The target is the Rap1a immunity protein domain-containing protein from Devosia elaeis.

Target sequence: MRLLLIAMSMVAITANEAHALSYSTYVASREDELGKVVLRSIGSGIEWANVQAGVTLGKQLYCPPENVVLNESNYDQIMTDFVHDNTDYGDGEVELALLHALMETFPC

Starting nanobody, numbered sequentially along the chain: QVQLQESGGGLVQAGGSLRLSCVASGRTVSRLMIVWFRQAPGKERKFVAAIVRSITSYAESVKGRFTISRDNAKNTVHLQMNSLKPEDTAVYYCHSKVRGTGEEYWGKGTQVTVSS

Predicted starting complex, target first:
Amino acid sequence: MRLLLIAMSMVAITANEAHALSYSTYVASREDELGKVVLRSIGSGIEWANVQAGVTLGKQLYCPPENVVLNESNYDQIMTDFVHDNTDYGDGEVELALLHALMETFPC
Amino acid sequence: QVQLQESGGGLVQAGGSLRLSCVASGRTVSRLMIVWFRQAPGKERKFVAAIVRSITSYAESVKGRFTISRDNAKNTVHLQMNSLKPEDTAVYYCHSKVRGTGEEYWGKGTQVTVSS
């Protein structure tokens, strides 16, 4: 039981127990190449979902200006500023923090 | 609520420069998405440039000639317009939106006229 719990906490992104990446775990790895890839992937997935919501539902969750291109550095900065002002997100998942940070930064 | 006031428009010769200002009140400009639009007579309002936090974007027709920037101390966004052309003639509007309700805020506009 203790070994299983240790394994789950040490390999958070590979655990099949379906836990999302916590914000604190992301922060601990944000300078690593893996952490950057994870954030870029989360951001890309959110952007695709937002575009699809516009196509399918006629409404987006957040509305970037024309020609905005976001990379992981932009995502990190947007999310970091948001969590600084909304500290409860520091105890939650990185995906939710990023989504809500984008919604605040790029209001529709 | 947000209030926006444009200034800096005027008449200028082709090839000249102008600097537009958008002063915001009611909220700090550092957290606002500020967008410049322009509207020529008889035409639809068109995107020019935007700034939010450290992110900027430009319409292709102005890229390399226009620069958007923010002065947080004066709660102001600037649009530096260089190498102006007659086709840049328009009323320029500063625009922002508020999260949640989607309320849009527009300034009254400032006229830019570029003579050939």
């Amino acid at each position: 039981m203790r070994l299983l719990l240790i394994a789950m906490s040490m390999v958070a992104i590979t655990a099949n127990e379906a836990h999302a990446l916590s914000y604190s775990t992301y922060v601990a790895s944000r300078e690593d190449e893996l952490g950057k890839v994870v954030l870029r992937s989360i951001g890309s997935g959110i952007e695709w979902a937002n575009v699809q919501a516009g196509v399918t539902l006629g409404k987006q969750l957040y509305c970037p200006p024309e020609n905005v291109v976001l990379n992981e550095s932009n995502y990190d900065q947007i999310m970091t500023d948001f969590v600084h002002d909304n500290t409860d997100y520091g105890d939650g998942e990185v995906e939710l923090a990023l989504l809500h940070a984008l919604m605040e930064t790029f209001p529709c | 609520q947000v209030q926006l006031q444009e200034s800096g428009g005027g008449l200028v010769q082709a090839g000249g420069s102008l600097r537009l200002s958008c002063v915001a009140s009611g909220r700090t400009v550092s957290r606002l998405m500020i967008v410049w639009f322009r509207q020529a007579p008889g035409k639809e309002r068109k995107f020019v440039a935007a700034i939010v936090r450290s992110i900027t974007s430009y319409a292709e027709s102005v890229k390399g000639r226009f620069t958007i920037s923010r002065d947080n101390a004066k709660n102001t966004v600037h649009l530096q317009m260089n190498s102006l052309k007659p086709e840049d003639t328009a009323v320029y509007y500063c625009h922002s939106k508020v999260r949640g309700t989607g309320e849009e805020y527009w300034g009254k506009g400032t006229q830019v006229t570029v003579s050939s």

All structures and binding outcomes described here are computational predictions, not measurements.

## Round 1: Y58N

The binder's Y58, in CDR2, made a backbone hydrogen bond to the target's N67. Replacing it with asparagine was predicted to weaken binding, and the starting design was kept. The variant could not be placed reliably on the target. Asparagine offers the same backbone groups, so that contact does not explain the loss.

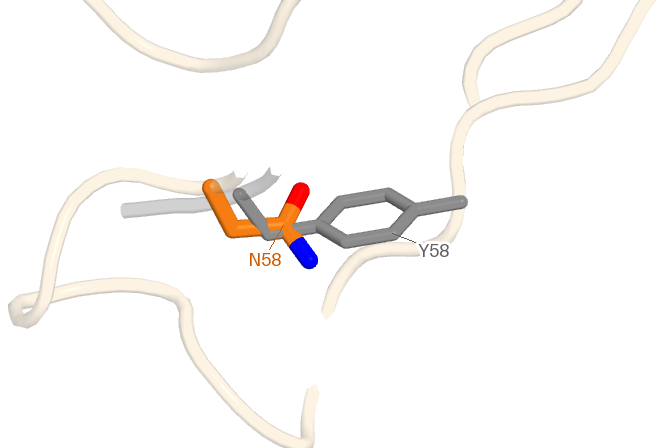
Y58N is shown with the old side chain in gray and the new in orange; target residues, blue in these close-ups, are too distant to appear here. The close-ups each come from a single predicted structure, whose polar contacts are dashed; only those that persist from model to model count as bonds in the text.

## Round 2: T28P/T101S

Neither T28 in the binder's CDR1 nor T101 in its CDR3 touched the target consistently. With both mutated, predicted binding was greatly improved, and this became the best design so far. The new residues also lacked steady contacts, although the binder's R99 gained packing against the target's M103. Proline may have stiffened CDR1, but neither mutation can be credited separately.

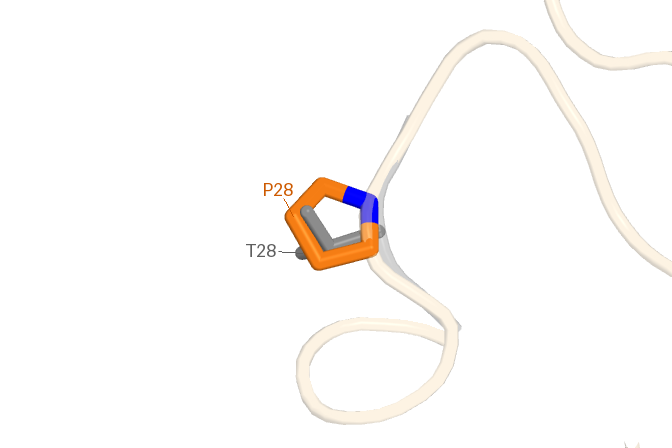
T28P is shown, with no target residue near enough to draw.

## Round 3: R53H

In CDR2, the binder's R53 formed a salt bridge with D81 on a target helix. Histidine here was predicted to weaken binding sharply and was dropped. No dependable pose emerged. Shorter and mostly uncharged, histidine probably could not replace arginine opposite the acid.

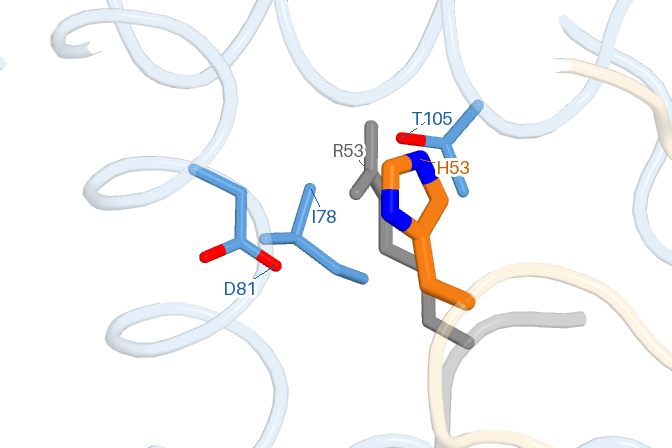
R53H is shown beside the target's I78, D81 and T105.

## Round 4: I55V/S57K

The binder's I55 packed against the target's V68, L70, N74 and I78. Its CDR2 neighbor S57 hydrogen-bonded to the backbone of target E66 and lay against N67 and V68. Predicted binding was much reduced by the pair of mutations, and neither was kept. The complex was too uncertain to assign contacts. Lost packing or crowding by lysine could each have contributed.

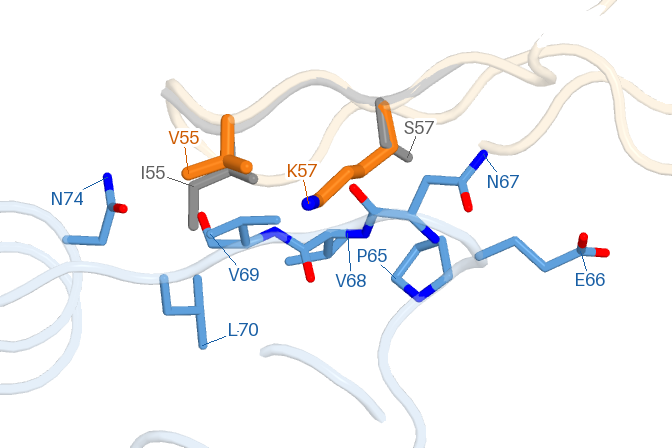
I55V/S57K is overlaid on the earlier pose, near target residues P65 to L70 and N74.

## Round 5: V52L

V52, in the binder's CDR2, rested against the target's T105 and F106. The change to leucine was predicted to weaken binding greatly, so valine stayed. The variant had no well-defined position on the target. Both residues are hydrophobic, which suggests that leucine's extra length or different branching was the problem.

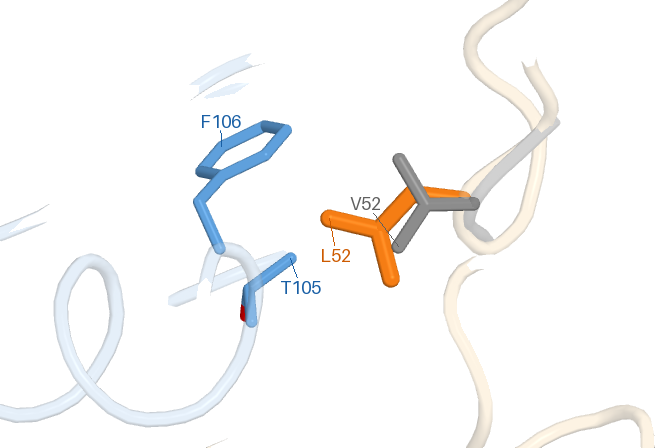
V52L is overlaid on the earlier pose, beside the target's T105 and F106.

## Round 6: I55V

This round changed only the binder's I55, which sat on the target's V68, L70, N74 and I78. Predicted binding was again greatly reduced, with no trustworthy pose, and the mutation was discarded. Losing a single methyl group probably left this largely hydrophobic patch underfilled. I55V alone could therefore account for round 4, leaving the effect of S57K unknown.

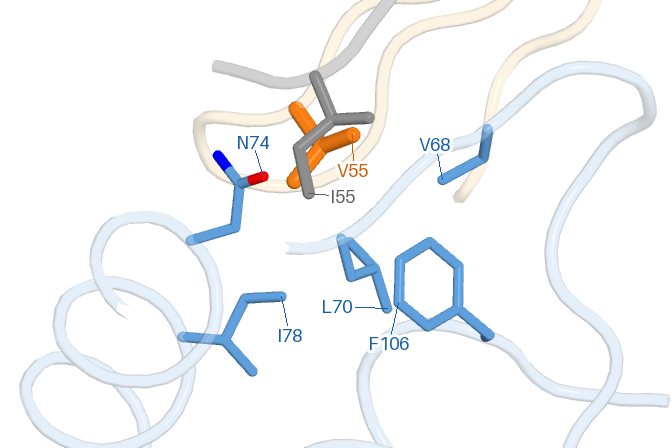
I55V is shown among the target's V68, L70, N74, I78 and F106.

## Round 7: R53A

Alanine replaced the binder's R53, the salt-bridge partner of target D81. This was predicted to weaken binding severely and was not retained. A53 made no lasting contact. The binder's R31 and G100 gained bonds to target E104, but its R99 lost hold of M103 and E104, and its M33 left P107. The new bonds apparently could not make up for these losses and the missing arginine.

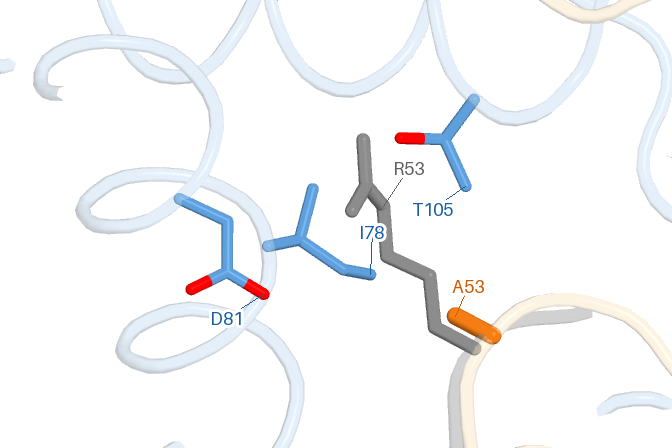
R53A is shown with the target's I78, D81 and T105.

## Round 8: I55H

The binder's I55, packed on the target's V68, L70, N74 and I78, was changed to histidine. Predicted binding was strongly reduced, and isoleucine remained. The binding mode was unresolved. A flat, polar ring probably suited this patch poorly; together with the valine result, this suggested a need for both hydrophobicity and the right shape.

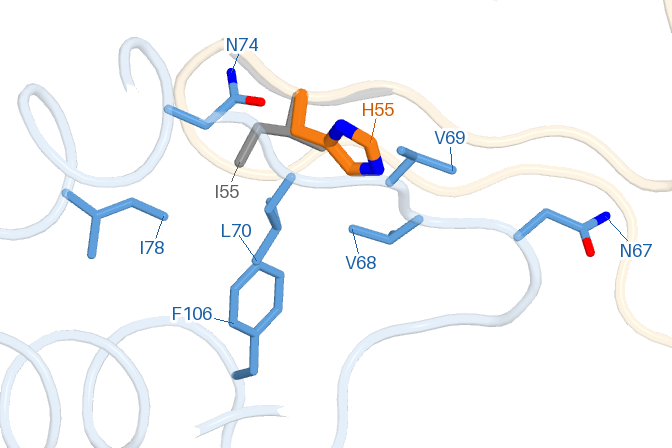
I55H is overlaid on the earlier pose, among target residues including V68, L70, I78 and F106.

## Round 9: T56I

T56 lay between two contacting residues in the binder's CDR2 but had no consistent target contact itself. Isoleucine was predicted to strengthen binding, and T56I joined T28P/T101S in the best design so far. I56 also stayed clear of the target, so the contacts offer no explanation. It may have helped hold the loop in shape.

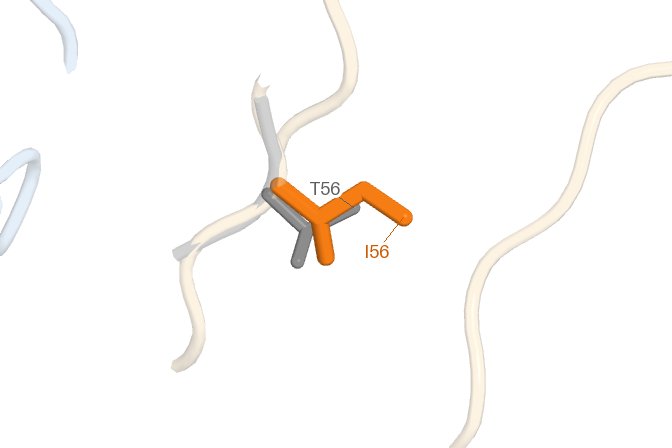
T56I is shown, with no target residue within drawing range.

## Round 10: R53V/S57E

These mutations replaced the binder's R53, paired with target D81, and S57, bonded to the backbone of target E66. Predicted binding was heavily reduced, and both were left out. No convincing pose was found. Valine cannot form a salt bridge, and glutamate may have been repelled by E66, but the two effects could not be separated.

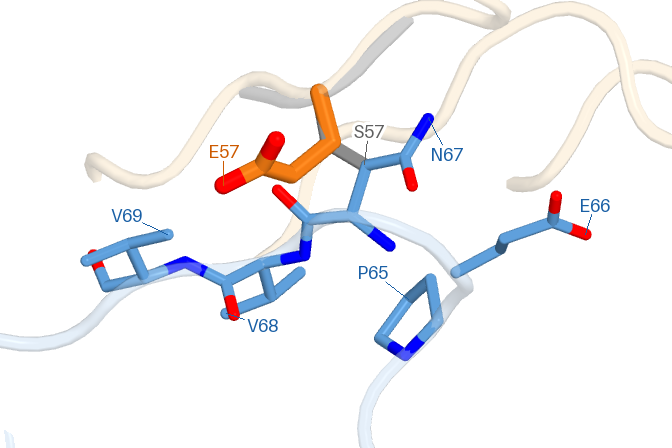
S57E is overlaid on the earlier pose, alongside target residues P65 to V69.

## Round 11: V52M

Methionine was tried in place of the binder's V52, which contacted the target's T105 and F106. It was predicted to weaken binding substantially and was not adopted. As with leucine, the pose was uncertain. That even a flexible hydrophobic chain fared so poorly suggested room for only a compact residue.

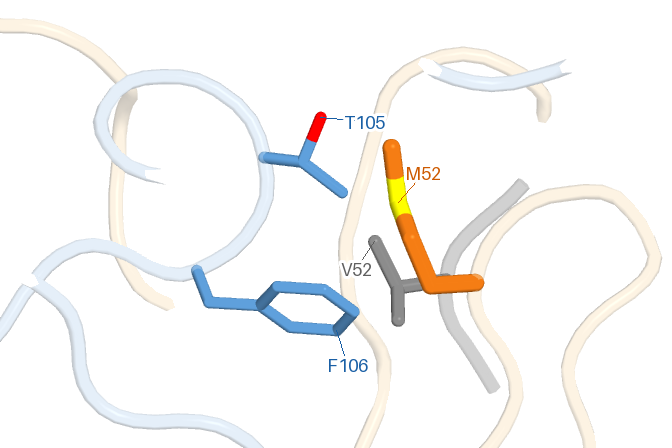
V52M is shown next to the target's T105 and F106.

## Round 12: R31K/R53Y

The binder's R31, in CDR1, formed a salt bridge with target D85, and its R53 formed one with D81. Mutating both left predicted binding greatly reduced, and the arginines were kept.

K31 paired with D81 instead of D85. Y53 hydrogen-bonded to D81 and packed against it and the target's Q77, I78 and T105, while the binder's S54 gained hydrogen bonds to N74 and Q77. Packing was lost between binder M33 and target P107, and between binder R99 and target M103. The added contacts seemingly did not replace two arginines facing two acids, though neither mutation can be singled out.

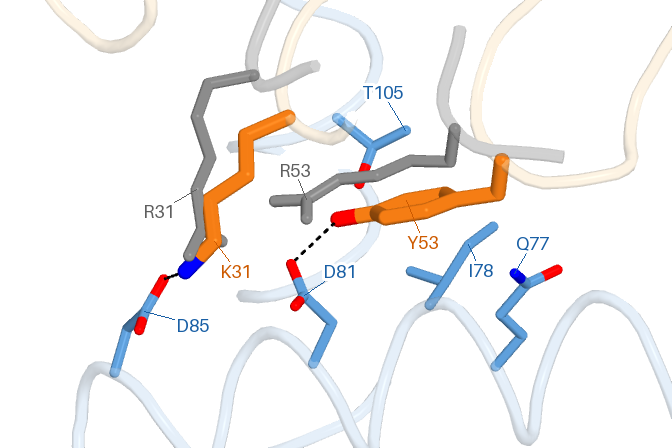
R31K/R53Y is shown with the target's Q77, I78, D81, D85 and T105.

## Round 13: S57I

The binder's S57, which bonded to the backbone of target E66 and touched N67 and V68, was mutated on its own. Isoleucine was predicted to weaken binding considerably and was set aside. The variant lacked a reliable pose. A bulkier side chain without a hydroxyl probably crowded the target loop and disrupted the hydrogen bond.

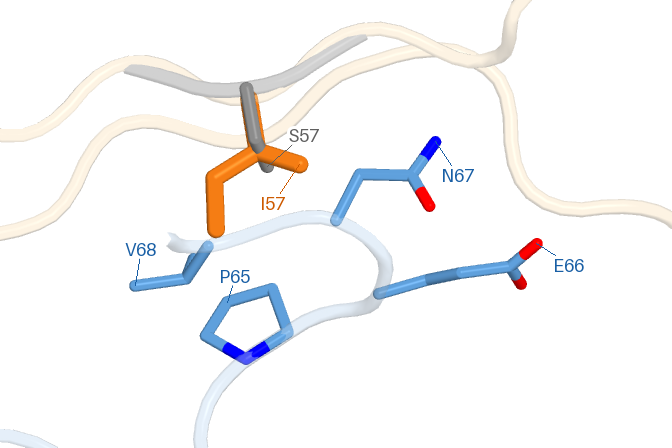
S57I is overlaid on the earlier pose, against target residues P65 to V68.

## Round 14: S54I

S54, in the binder's CDR2, only grazed the target's Q77. With isoleucine there, predicted binding was much reduced, so serine was retained. I54 packed on Q77, and the binder's V52 and R53 gained contacts with target P65 and T105, respectively. These gains do not explain the result. A branched hydrophobic residue may have strained the loop or suited its polar surroundings poorly.

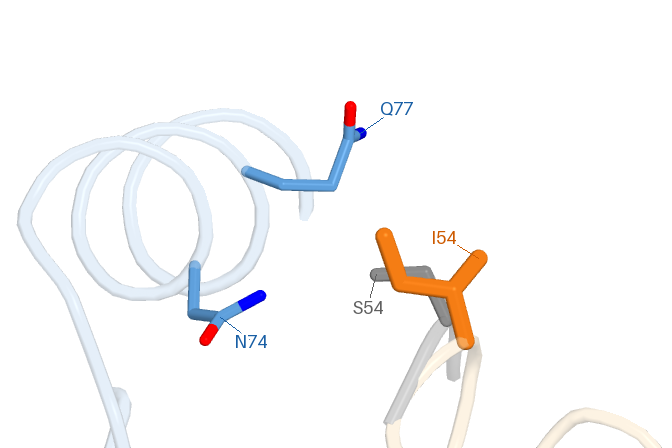
S54I is shown near the target's N74 and Q77.

## Round 15: R99L

In CDR3, the binder's R99 hydrogen-bonded to target H100, packed on M103 and E104, and formed a salt bridge with E104. Leucine was predicted to strengthen binding, and R99L was added to the best design so far.

L99 packed on target T105. The binder's R31 took up a salt bridge with E104, its R53 gained one with D85, and its I55 reached F106. Packing of binder M33 on target P107 and of binder K97 on target C108 was lost. Removing R99 may have freed E104 for R31 and let the interface settle more favorably.

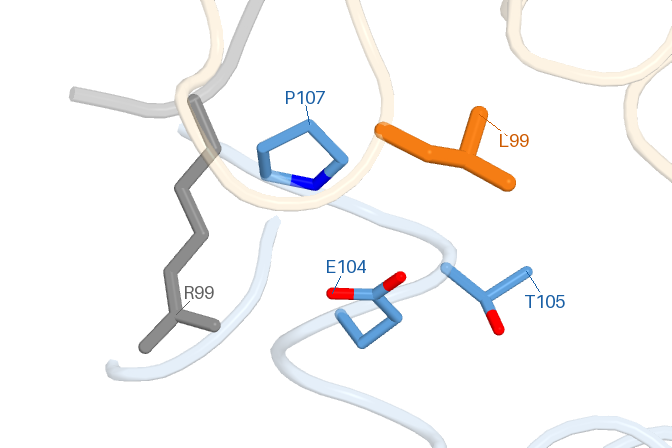
R99L is shown with the old binder overlaid on the new pose, near the target's E104, T105 and P107.

## Round 16: S57Y/K97S

The binder's S57 bonded to the backbone of target E66, while K97 in CDR3 bonded to the backbones of target P107 and C108 and packed on P107. The double mutation was predicted to weaken binding drastically and was not carried forward. Its pose could not be established. Tyrosine may have crowded the loop, and serine was probably too short to replace lysine, but their shares of the loss are unknown.

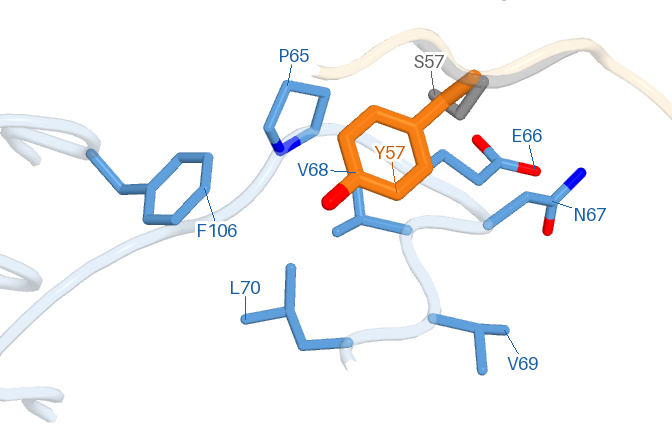
S57Y is overlaid on the earlier pose, near target residues P65 to L70 and F106.

## The final design

The best design overall carried T28P/T56I/R99L/T101S. Its interface was modelled with confidence, and its predicted binding was greatly improved over the start.

Final sequence: QVQLQESGGGLVQAGGSLRLSCVASGRPVSRLMIVWFRQAPGKERKFVAAIVRSIISYAESVKGRFTISRDNAKNTVHLQMNSLKPEDTAVYYCHSKVLGSGEEYWGKGTQVTVSS

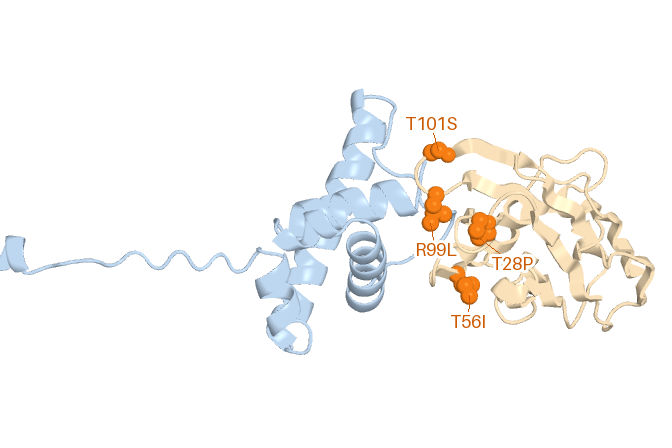
The final complex is shown with the target in pale blue, the binder in pale orange and the mutated side chains as orange spheres.

## What this target wants

The predictions favored keeping the contacting residues of CDR2: compact V52 against target T105 and F106, I55 on the patch around target V68, L70 and I78, and small, polar S57 beside the target's E66 backbone. Binder S54 and Y58 were also better left alone, although only one alternative was tried for each.

Arginines at binder positions 31 and 53 suited the target's acidic D81, D85 and E104, whereas position 99 did better with leucine against T105. The binder's K97 held the target's C-terminal backbone, its G100 made a backbone bond to E104, and its M33, F47 and A50 covered P65, E66 and F106. None of these five was tested alone.

The predictions argued against enlarging binder residues 52 or 57, shrinking 55 or making it polar, and removing the charge at 53. Extra contacts were no guarantee of improvement, and three of the four retained mutations lay at loop positions with no steady target contact.